Designing a nanobody against the endonuclease VapC

How can a binder cover a site where greasy side chains lie among charged ones? Burying the greasy groups is favorable, but burying a charge without a partner is costly. The target here is the tRNA(fMet)-specific endonuclease VapC from unclassified Acidobacteriota, and the binder is a 121-residue nanobody.

Target sequence: MSRALVLDTNVLVSAALKPESDLARIVEKVLLRQAPLYVCPSIVAEYREVLNRPKFRPKGLPPAWLPRLLQVAFHEPEPAPWPLEGLDPDDLVFLGLAKATGAVLVTGNLGHFPEAIREGVVVYTPGEYLKISA

Starting nanobody: QVQLVESGGGLVQAGGSLRLSCTASGYILRIGASAWYRQAPGKERELVAAIGRDGDTSYADSVKGRFTISRDNTKNTVSLQMDSLKPEDTAVYYCNAVYVRFSNSGLYEFWGQGTQVTVSS

Modelled complex:
């Protein structure tokens, strides 16, 4: 069983815009229940809202695997508000959920989650996550 | 069209062994991320074992130590070795393959038609 994870929305968007084999392998691991994925209501809402934006439809979004991903994911309550004021309030919920569940946060852009605000949450790129899961 | 074909099911006494095989037929398809599921009468289909594209394996708690999933890329097969079989393992076993198509954000999922495994006491 690979480390449990929380996925930044931008990792899912990047799959359609800049194909990366690492994301596809992570999604496959979650679908096969080899890696626990945690979500909460606001994160699910964000996935659906962002991936359904009209500008993405010519690129094949929303991905056909999204409903299955959400079916196999572990649905948690909203985490407690993050104690530090961040760069983007919408990003703080990912840190909150990762902290509450003990999961790692996986993002394509580490700069969205500066070390100063992580409060001990482990943050990996998709490639880094796959290395520790091998 | 691609189909997954299971084989190796049958009747076996408790404590015995069976080896299930799953092979893709038809169009050129390399089996990668794949799994075995089972469904007993009156129960929901459950995941038994999985093997990722990178070869990472995982098992349901009820079969750990008794079942082994493996993939032979040269034969394009996924197998489930089932040892120390119990009557509770009686079910229809289904092969599943999953392909996440990165470039079109699609999901291709293939299922076999199932093979019966019956374990008598």

Every structure and outcome below comes from computer prediction, with nothing measured in a lab. Numbering runs sequentially along each chain rather than by an antibody scheme. Each variant makes its swaps on the baseline, the best design so far. The first baseline is the starting nanobody, which the model cannot place reliably on the target.

1. Problem: The binder changes glycine 52 to phenylalanine and threonine 57 to serine in CDR2, and glutamate 109 to leucine in CDR3. None has known contacts. Where is this variant predicted to stand against the baseline in binding? Solution: Behind it. The swaps add greasy bulk and remove a charge, but the placement stays uncertain, so no contact explains the loss.

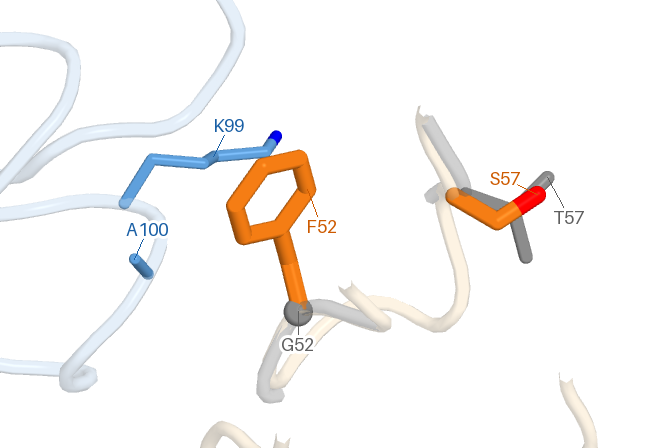
Glycine 52 to phenylalanine and threonine 57 to serine are overlaid near target Lys99 and Ala100, with old side chains gray, new ones orange and target residues blue. Throughout, dashed lines are the polar contacts of just the one model drawn; some don't hold up in repeat predictions, and the text doesn't count them.

2. Problem: CDR3 changes valine 98 to tryptophan, replacing a small side chain that has no established partner. If built, would this variant be expected to outbind the baseline? Solution: Probably not; it would fall short. The large ring offers more surface for packing, yet this variant finds no dependable position on the target.

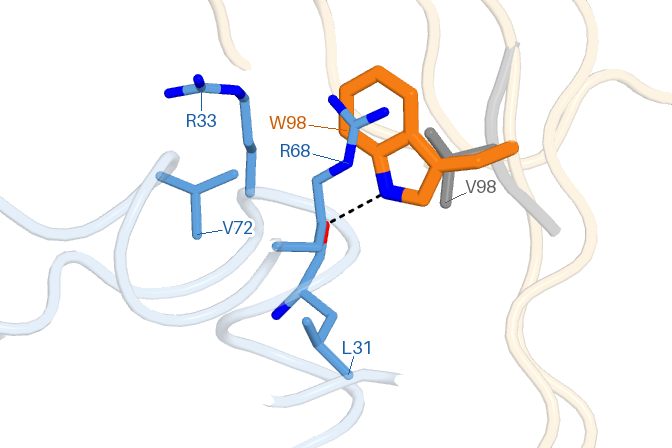
Valine 98 to tryptophan is overlaid near target Leu31, Arg33, Arg68 and Val72.

3. Problem: The swaps are aspartate 54 to glycine in CDR2 and tyrosine 99 to glycine in CDR3, both without known contacts. Following them, how does predicted binding compare with the baseline's? Solution: It is worse. Glycines remove side chains and can loosen loops, but without a reliable structure the cause remains open.

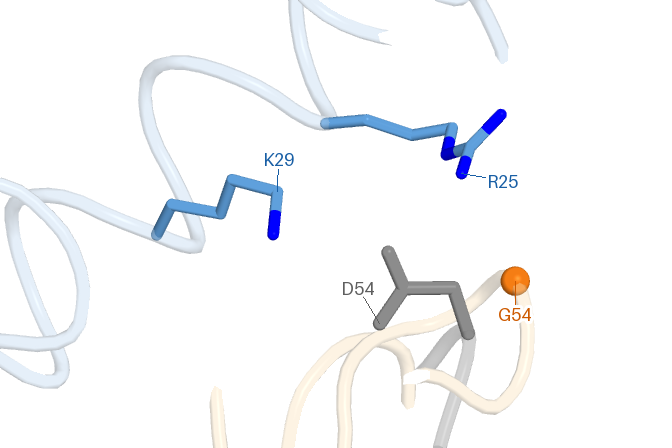
Aspartate 54 to glycine appears with target Arg25 and Lys29.

4. Problem: CDR2 changes isoleucine 51 to leucine, and CDR3 changes phenylalanine 102 to serine. Neither has an identified partner. Where does the model place this variant relative to the baseline? Solution: Behind it. One swap moves a branch and the other trades a ring for a hydroxyl, and the docking remains unresolved.

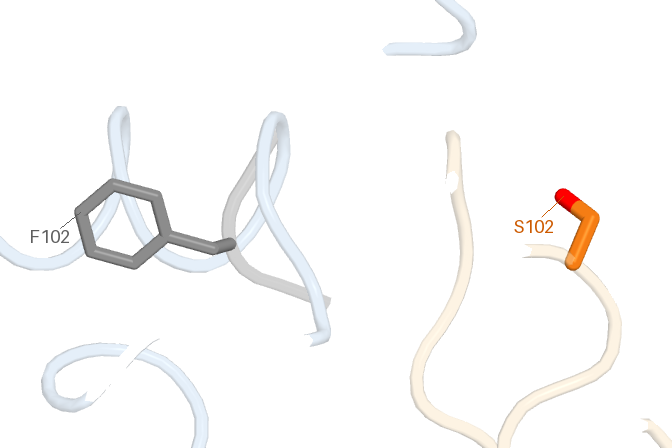
Phenylalanine 102 to serine is overlaid, with no target residue near enough to draw.

5. Problem: Two CDR2 neighbors with unknown contacts change, isoleucine 51 to tyrosine and glycine 52 to threonine. Assuming this variant were made, is it predicted to beat the baseline? Solution: No, it would probably fall short. Both swaps add bulk and a hydroxyl, but there is no trustworthy interface in which to judge them.

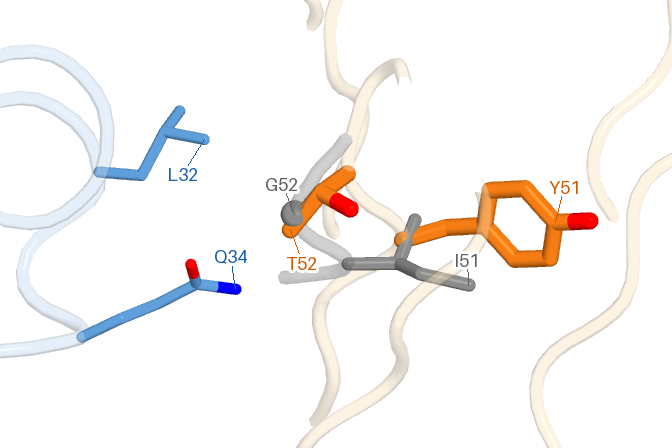
Isoleucine 51 to tyrosine and glycine 52 to threonine appear with target Leu32 and Gln34.

6. Problem: CDR3 changes phenylalanine 102 to isoleucine and leucine 107 to lysine, again with no contacts to go on. How does computed binding then compare with the baseline's? Solution: It is worse. The loop loses a ring and gains a positive charge, and the still uncertain placement offers no explanation.

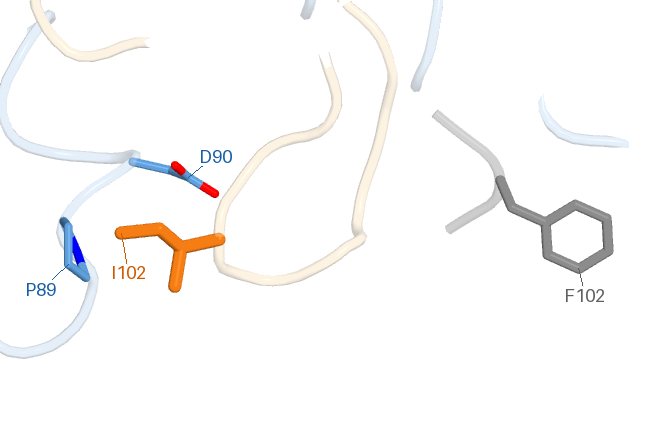
Phenylalanine 102 to isoleucine is overlaid near target Pro89 and Asp90.

7. Problem: CDR2 changes aspartate 54 to asparagine, keeping the shape but removing the charge of a residue with no known partner. Where is this variant predicted to stand? Solution: Behind the baseline, and still without a clear docking. Both variants that remove this acid fare worse, which hints that its charge is useful.

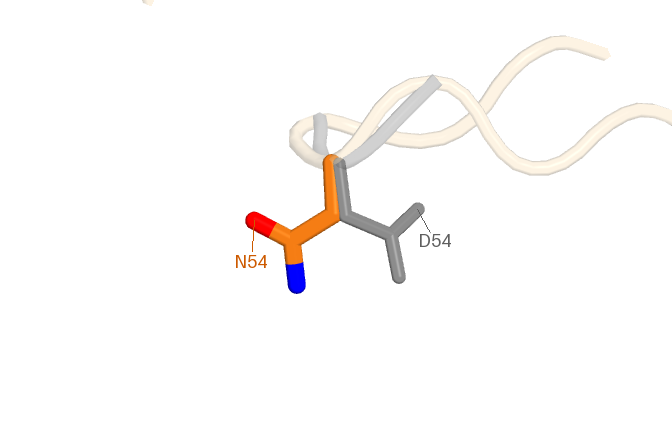
Aspartate 54 to asparagine is overlaid, with no target residue within drawing range.

8. Problem: CDR3 changes serine 105 to arginine, at a position with no established contacts. Would this variant, once built, be expected to bind better than the baseline? Solution: Probably not; it would fall short. The model cannot settle on a placement, so it is unclear whether size or charge is responsible.

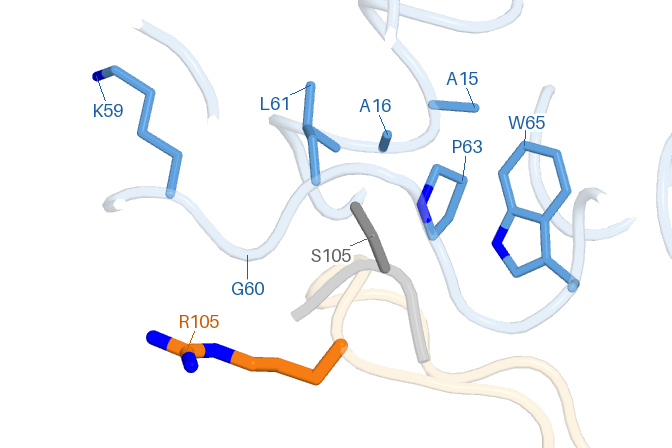
Serine 105 to arginine appears near target Ala16, Lys59, Pro63 and Trp65.

9. Problem: The swaps are glycine 52 to serine in CDR2 and valine 98 to tryptophan in CDR3, neither with known contacts beforehand. Following them, how does predicted binding compare with the baseline's? Solution: It is better, and this variant becomes the baseline. A defined interface emerges, with Trp98 lying against the target's helical residues Leu31, Trp65 and Arg68, while Ser52 grazes target Leu32 and Gln34. The broad ring plausibly suits this patch of greasy and flat side chains. Yet tryptophan alone fares worse in variant 2, and serine is never tried alone, so the gain belongs to the pair.

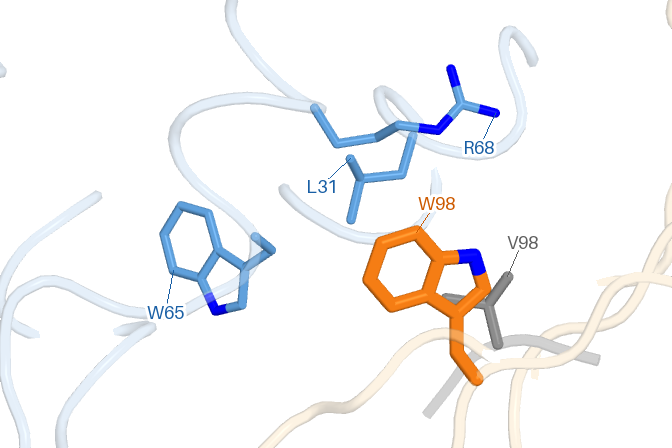
Valine 98 to tryptophan appears with target Leu31, Trp65 and Arg68.

10. Problem: CDR1 changes serine 34 to glycine, where the serine only brushes target Leu32. Where does the model place this variant against the new baseline? Solution: Ahead of it, so Gly34 is carried forward. Glycine makes the same faint contact, but binder Arg53 now packs against target Glu28 and hydrogen bonds to it through its own backbone. Arg53 gives up a salt bridge to target Glu20, and binder Ser105 leaves target Pro19. Removing the side chain may let the loops settle more snugly against the helix.

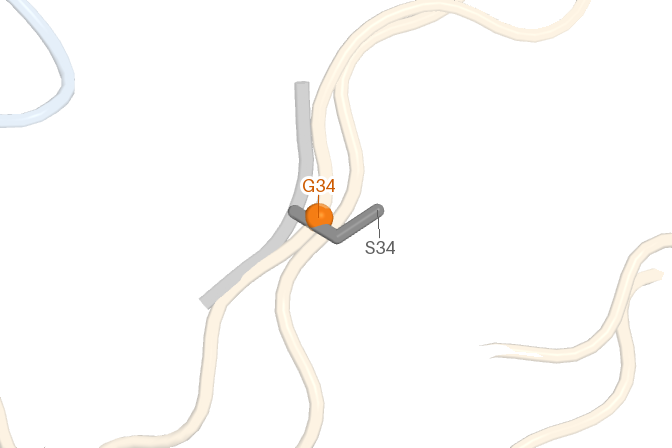
Serine 34 to glycine is shown, with no target residue close enough to include.

11. Problem: CDR1 changes arginine 30 to lysine, and CDR2 changes serine 58 to threonine. Arg30 forms a salt bridge with target Glu20, while Ser58 packs on and hydrogen bonds to target Gln34. If built, is this variant predicted to beat the baseline? Solution: No, it would probably fall far short. Lys30 keeps the bridge and packs against Glu20, but Thr58 rests on Gln34 without the hydrogen bond. Binder Leu107 also leaves target Glu28, while binder Glu109 gains packing on target Arg68. The lost bond may matter, although neither conservative swap is isolated.

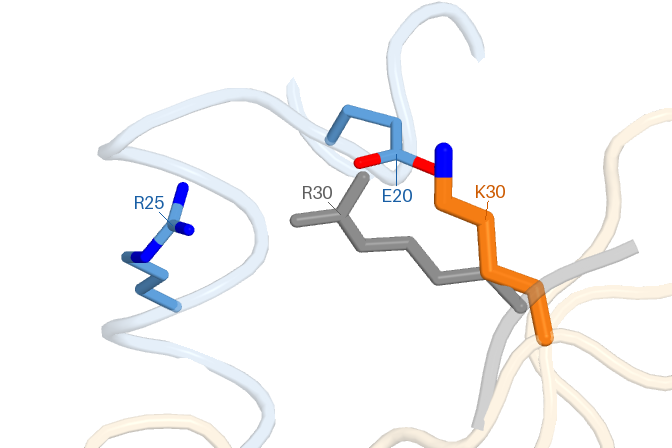
Arginine 30 to lysine appears with target Glu20 and Arg25.

12. Problem: CDR2 changes threonine 57 to aspartate, where the threonine just skims target Gln34. How does computed binding then compare with the baseline's? Solution: It is comparable, and the baseline keeps Thr57. Aspartate skims Gln34 too, so the added charge probably stays exposed to water at the rim.

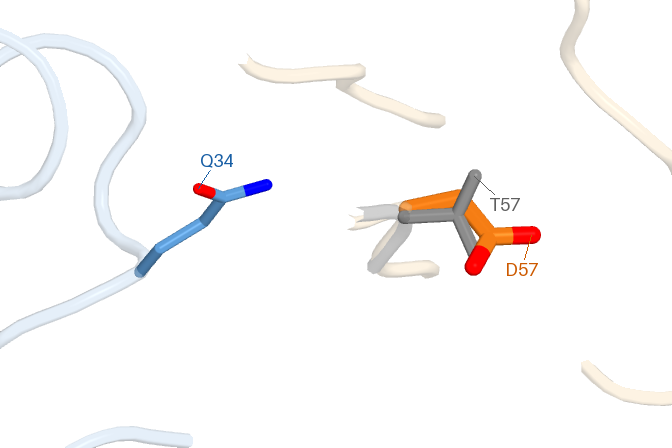
Threonine 57 to aspartate appears with target Gln34.

13. Problem: CDR3 changes phenylalanine 102 to threonine, serine 103 to glycine and asparagine 104 to glycine. None has a lasting contact with the target. Where is this variant predicted to stand? Solution: Ahead of the baseline, and all three swaps are kept. The new residues also stay clear of the target, so contacts do not explain the gain. Together they may help the loop turn more easily.

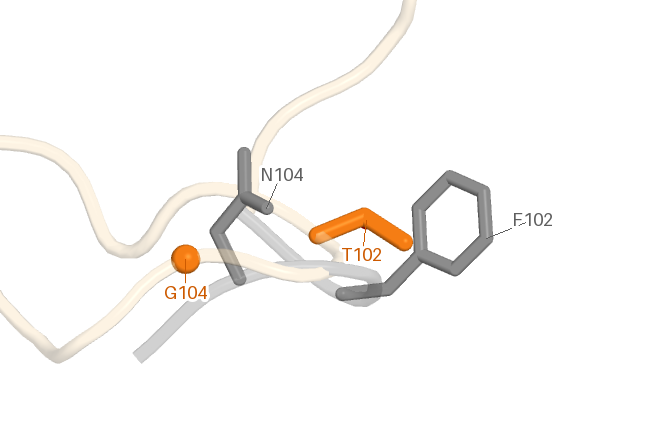
Phenylalanine 102 to threonine and asparagine 104 to glycine are shown, with no target residue near enough to draw.

14. Problem: CDR1 changes glycine 32 to arginine, while CDR3 changes leucine 107 to isoleucine and glutamate 109 to methionine. Gly32 grazes target Glu28, Leu107 lies against target Trp65, and Glu109 packs and forms a salt bridge with target Arg68. Would this variant be expected to outbind the baseline? Solution: Probably not; it would fall far short. The model no longer places the binder reliably. Methionine cannot pair with a charge, arginine may crowd the helix, and isoleucine reshapes a packing surface, so any of them could contribute.

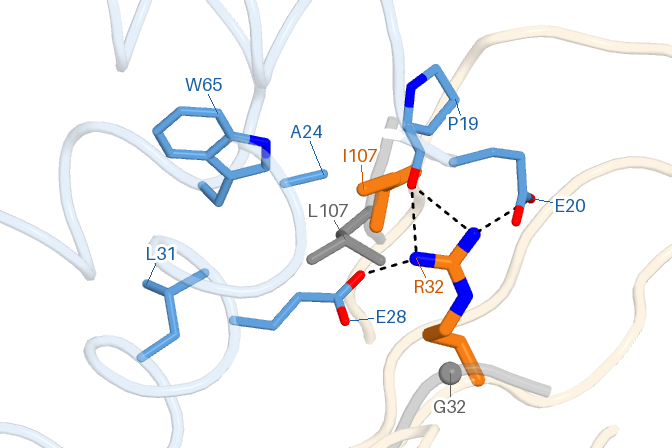
Glycine 32 to arginine and leucine 107 to isoleucine appear near target Pro19, Glu28, Leu31 and Trp65.

15. Problem: CDR3 changes leucine 107 to tyrosine, at the position that rests on target Trp65. Following this swap, how does predicted binding compare with the baseline's? Solution: It is worse. Tyr107 instead packs on target Pro19 and hydrogen bonds to target Glu28. Binder Ala33, Asp54 and Val100 lose their packing on target Leu32, Arg25 and Pro19, respectively, while binder Leu47 and Trp111 gain packing on target Leu32 and Arg68. The longer side chain seems to shift the fit at a cost that its hydrogen bond cannot repay.

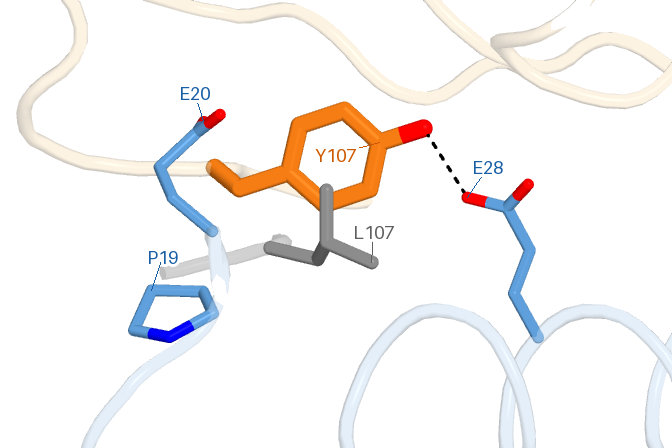
Leucine 107 to tyrosine is overlaid near target Pro19, Glu20 and Glu28.

16. Problem: CDR2 changes alanine 50 to valine, arginine 53 to histidine and serine 58 to histidine. Ala50 packs on target Leu32, and Ser58 hydrogen bonds to target Gln34. Arg53 forms a salt bridge with target Glu28, hydrogen bonds to the backbone of target Pro19, and lies against the like-charged target Arg25. Where does the model place this variant? Solution: Far behind the baseline. The binder docks differently, with Val50 on target Phe74, His58 on target Pro36 and Phe74, and His53 bonded to the backbone of target Leu32. Histidine is shorter than arginine and mostly neutral, which may undo the original fit, though added bulk at 50 and 58 could too.

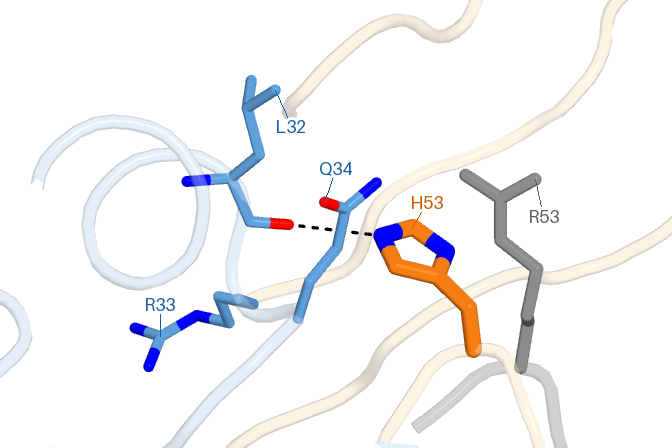
Arginine 53 to histidine is overlaid near target Leu32, Arg33 and Gln34.

17. Problem: The swaps are serine 52 to asparagine in CDR2 and tryptophan 98 to tyrosine in CDR3. Ser52 lightly touches target Glu28, Leu32 and Gln34, while Trp98 covers target Leu31, Trp65 and Arg68. If built, is this variant predicted to beat the baseline? Solution: No, it would probably fall short. Asn52 packs on and hydrogen bonds to Gln34, while Tyr98 meets target Leu31 and Leu32 but loses Trp65 and Arg68. The smaller ring may be unable to span the patch, although the swaps cannot be judged separately.

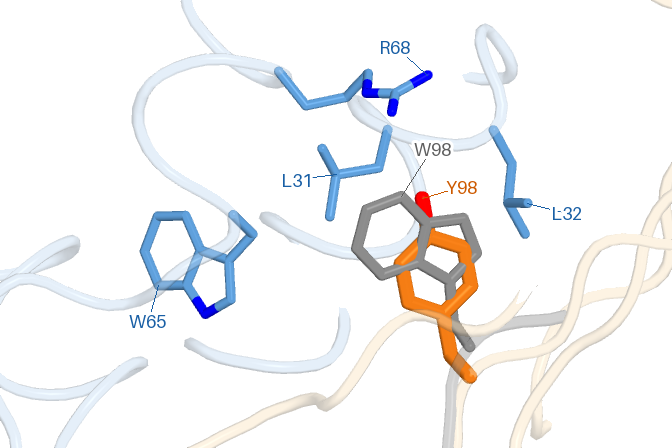
Tryptophan 98 to tyrosine appears with target Leu31, Leu32, Trp65 and Arg68.

18. Problem: CDR1 changes alanine 35 to asparagine, while CDR2 changes arginine 53 to histidine and serine 58 to isoleucine. Ala35 brushes target Leu32, Arg53 links target Pro19, Arg25 and Glu28, and Ser58 bonds to target Gln34. How does computed binding then compare with the baseline's? Solution: It is far worse, and no dependable docking remains. As in variant 16, Arg53 and Ser58 are lost together, suggesting that one or both matter without separating them from the third swap.

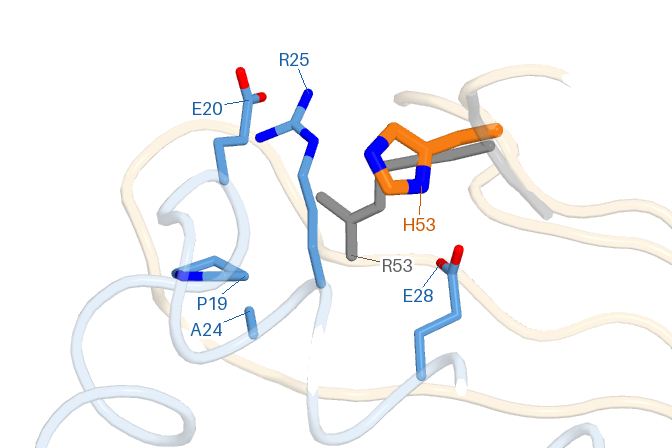
Arginine 53 to histidine is laid onto the earlier design's pose, near target Pro19, Glu20, Arg25 and Glu28.

The best design overall is variant 13, which carries Gly34, Ser52, Trp98, Thr102, Gly103 and Gly104. It is predicted to bind far better than the starting nanobody, with moderate confidence in its interface.

Final nanobody: QVQLVESGGGLVQAGGSLRLSCTASGYILRIGAGAWYRQAPGKERELVAAISRDGDTSYADSVKGRFTISRDNTKNTVSLQMDSLKPEDTAVYYCNAWYVRTGGSGLYEFWGQGTQVTVSS

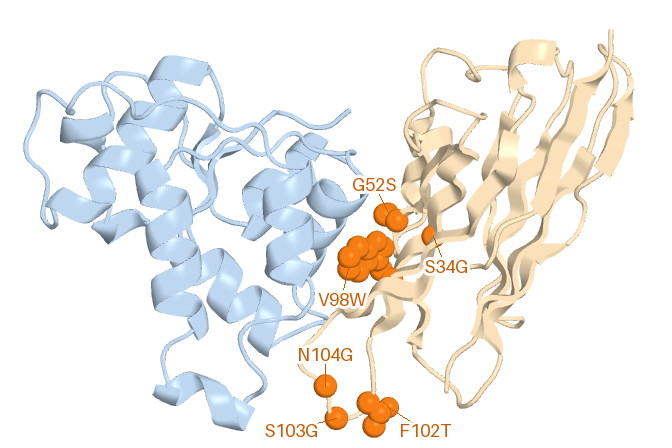
The whole final complex shows the target in pale blue, the binder in pale orange and the side chains that differ from the start as orange spheres.

What does this target want from a binder? The predictions favor nonpolar cover for its greasy residues. Binder Trp98, accompanied by Ser52, spans target Leu31, Trp65 and Arg68, with Leu107 also on Trp65 and Val100 on target Pro19. The binder's small Ala33 and Ala50 fit against target Leu32, and framework Leu47 rests on target Arg33.

Around this packing, the modelled interface gives charges opposite partners. Binder Arg30 and Arg53 pair with target Glu20 and Glu28, while binder Asp54, Asp56 and Glu109 pair with target Arg25, Lys29 and Arg68, respectively. Binder Ser58 hydrogen bonds to target Gln34, and framework Tyr37 to target Arg68. Many of these roles rest on the model's contacts or on combined swaps.

The predictions also favor glycine at binder position 34 and the small Thr102, Gly103 and Gly104 together, while position 57 tolerates aspartate. They argue against tyrosine at 107, and against combinations that remove Arg53 or Glu109, enlarge Ser58 or shrink Trp98.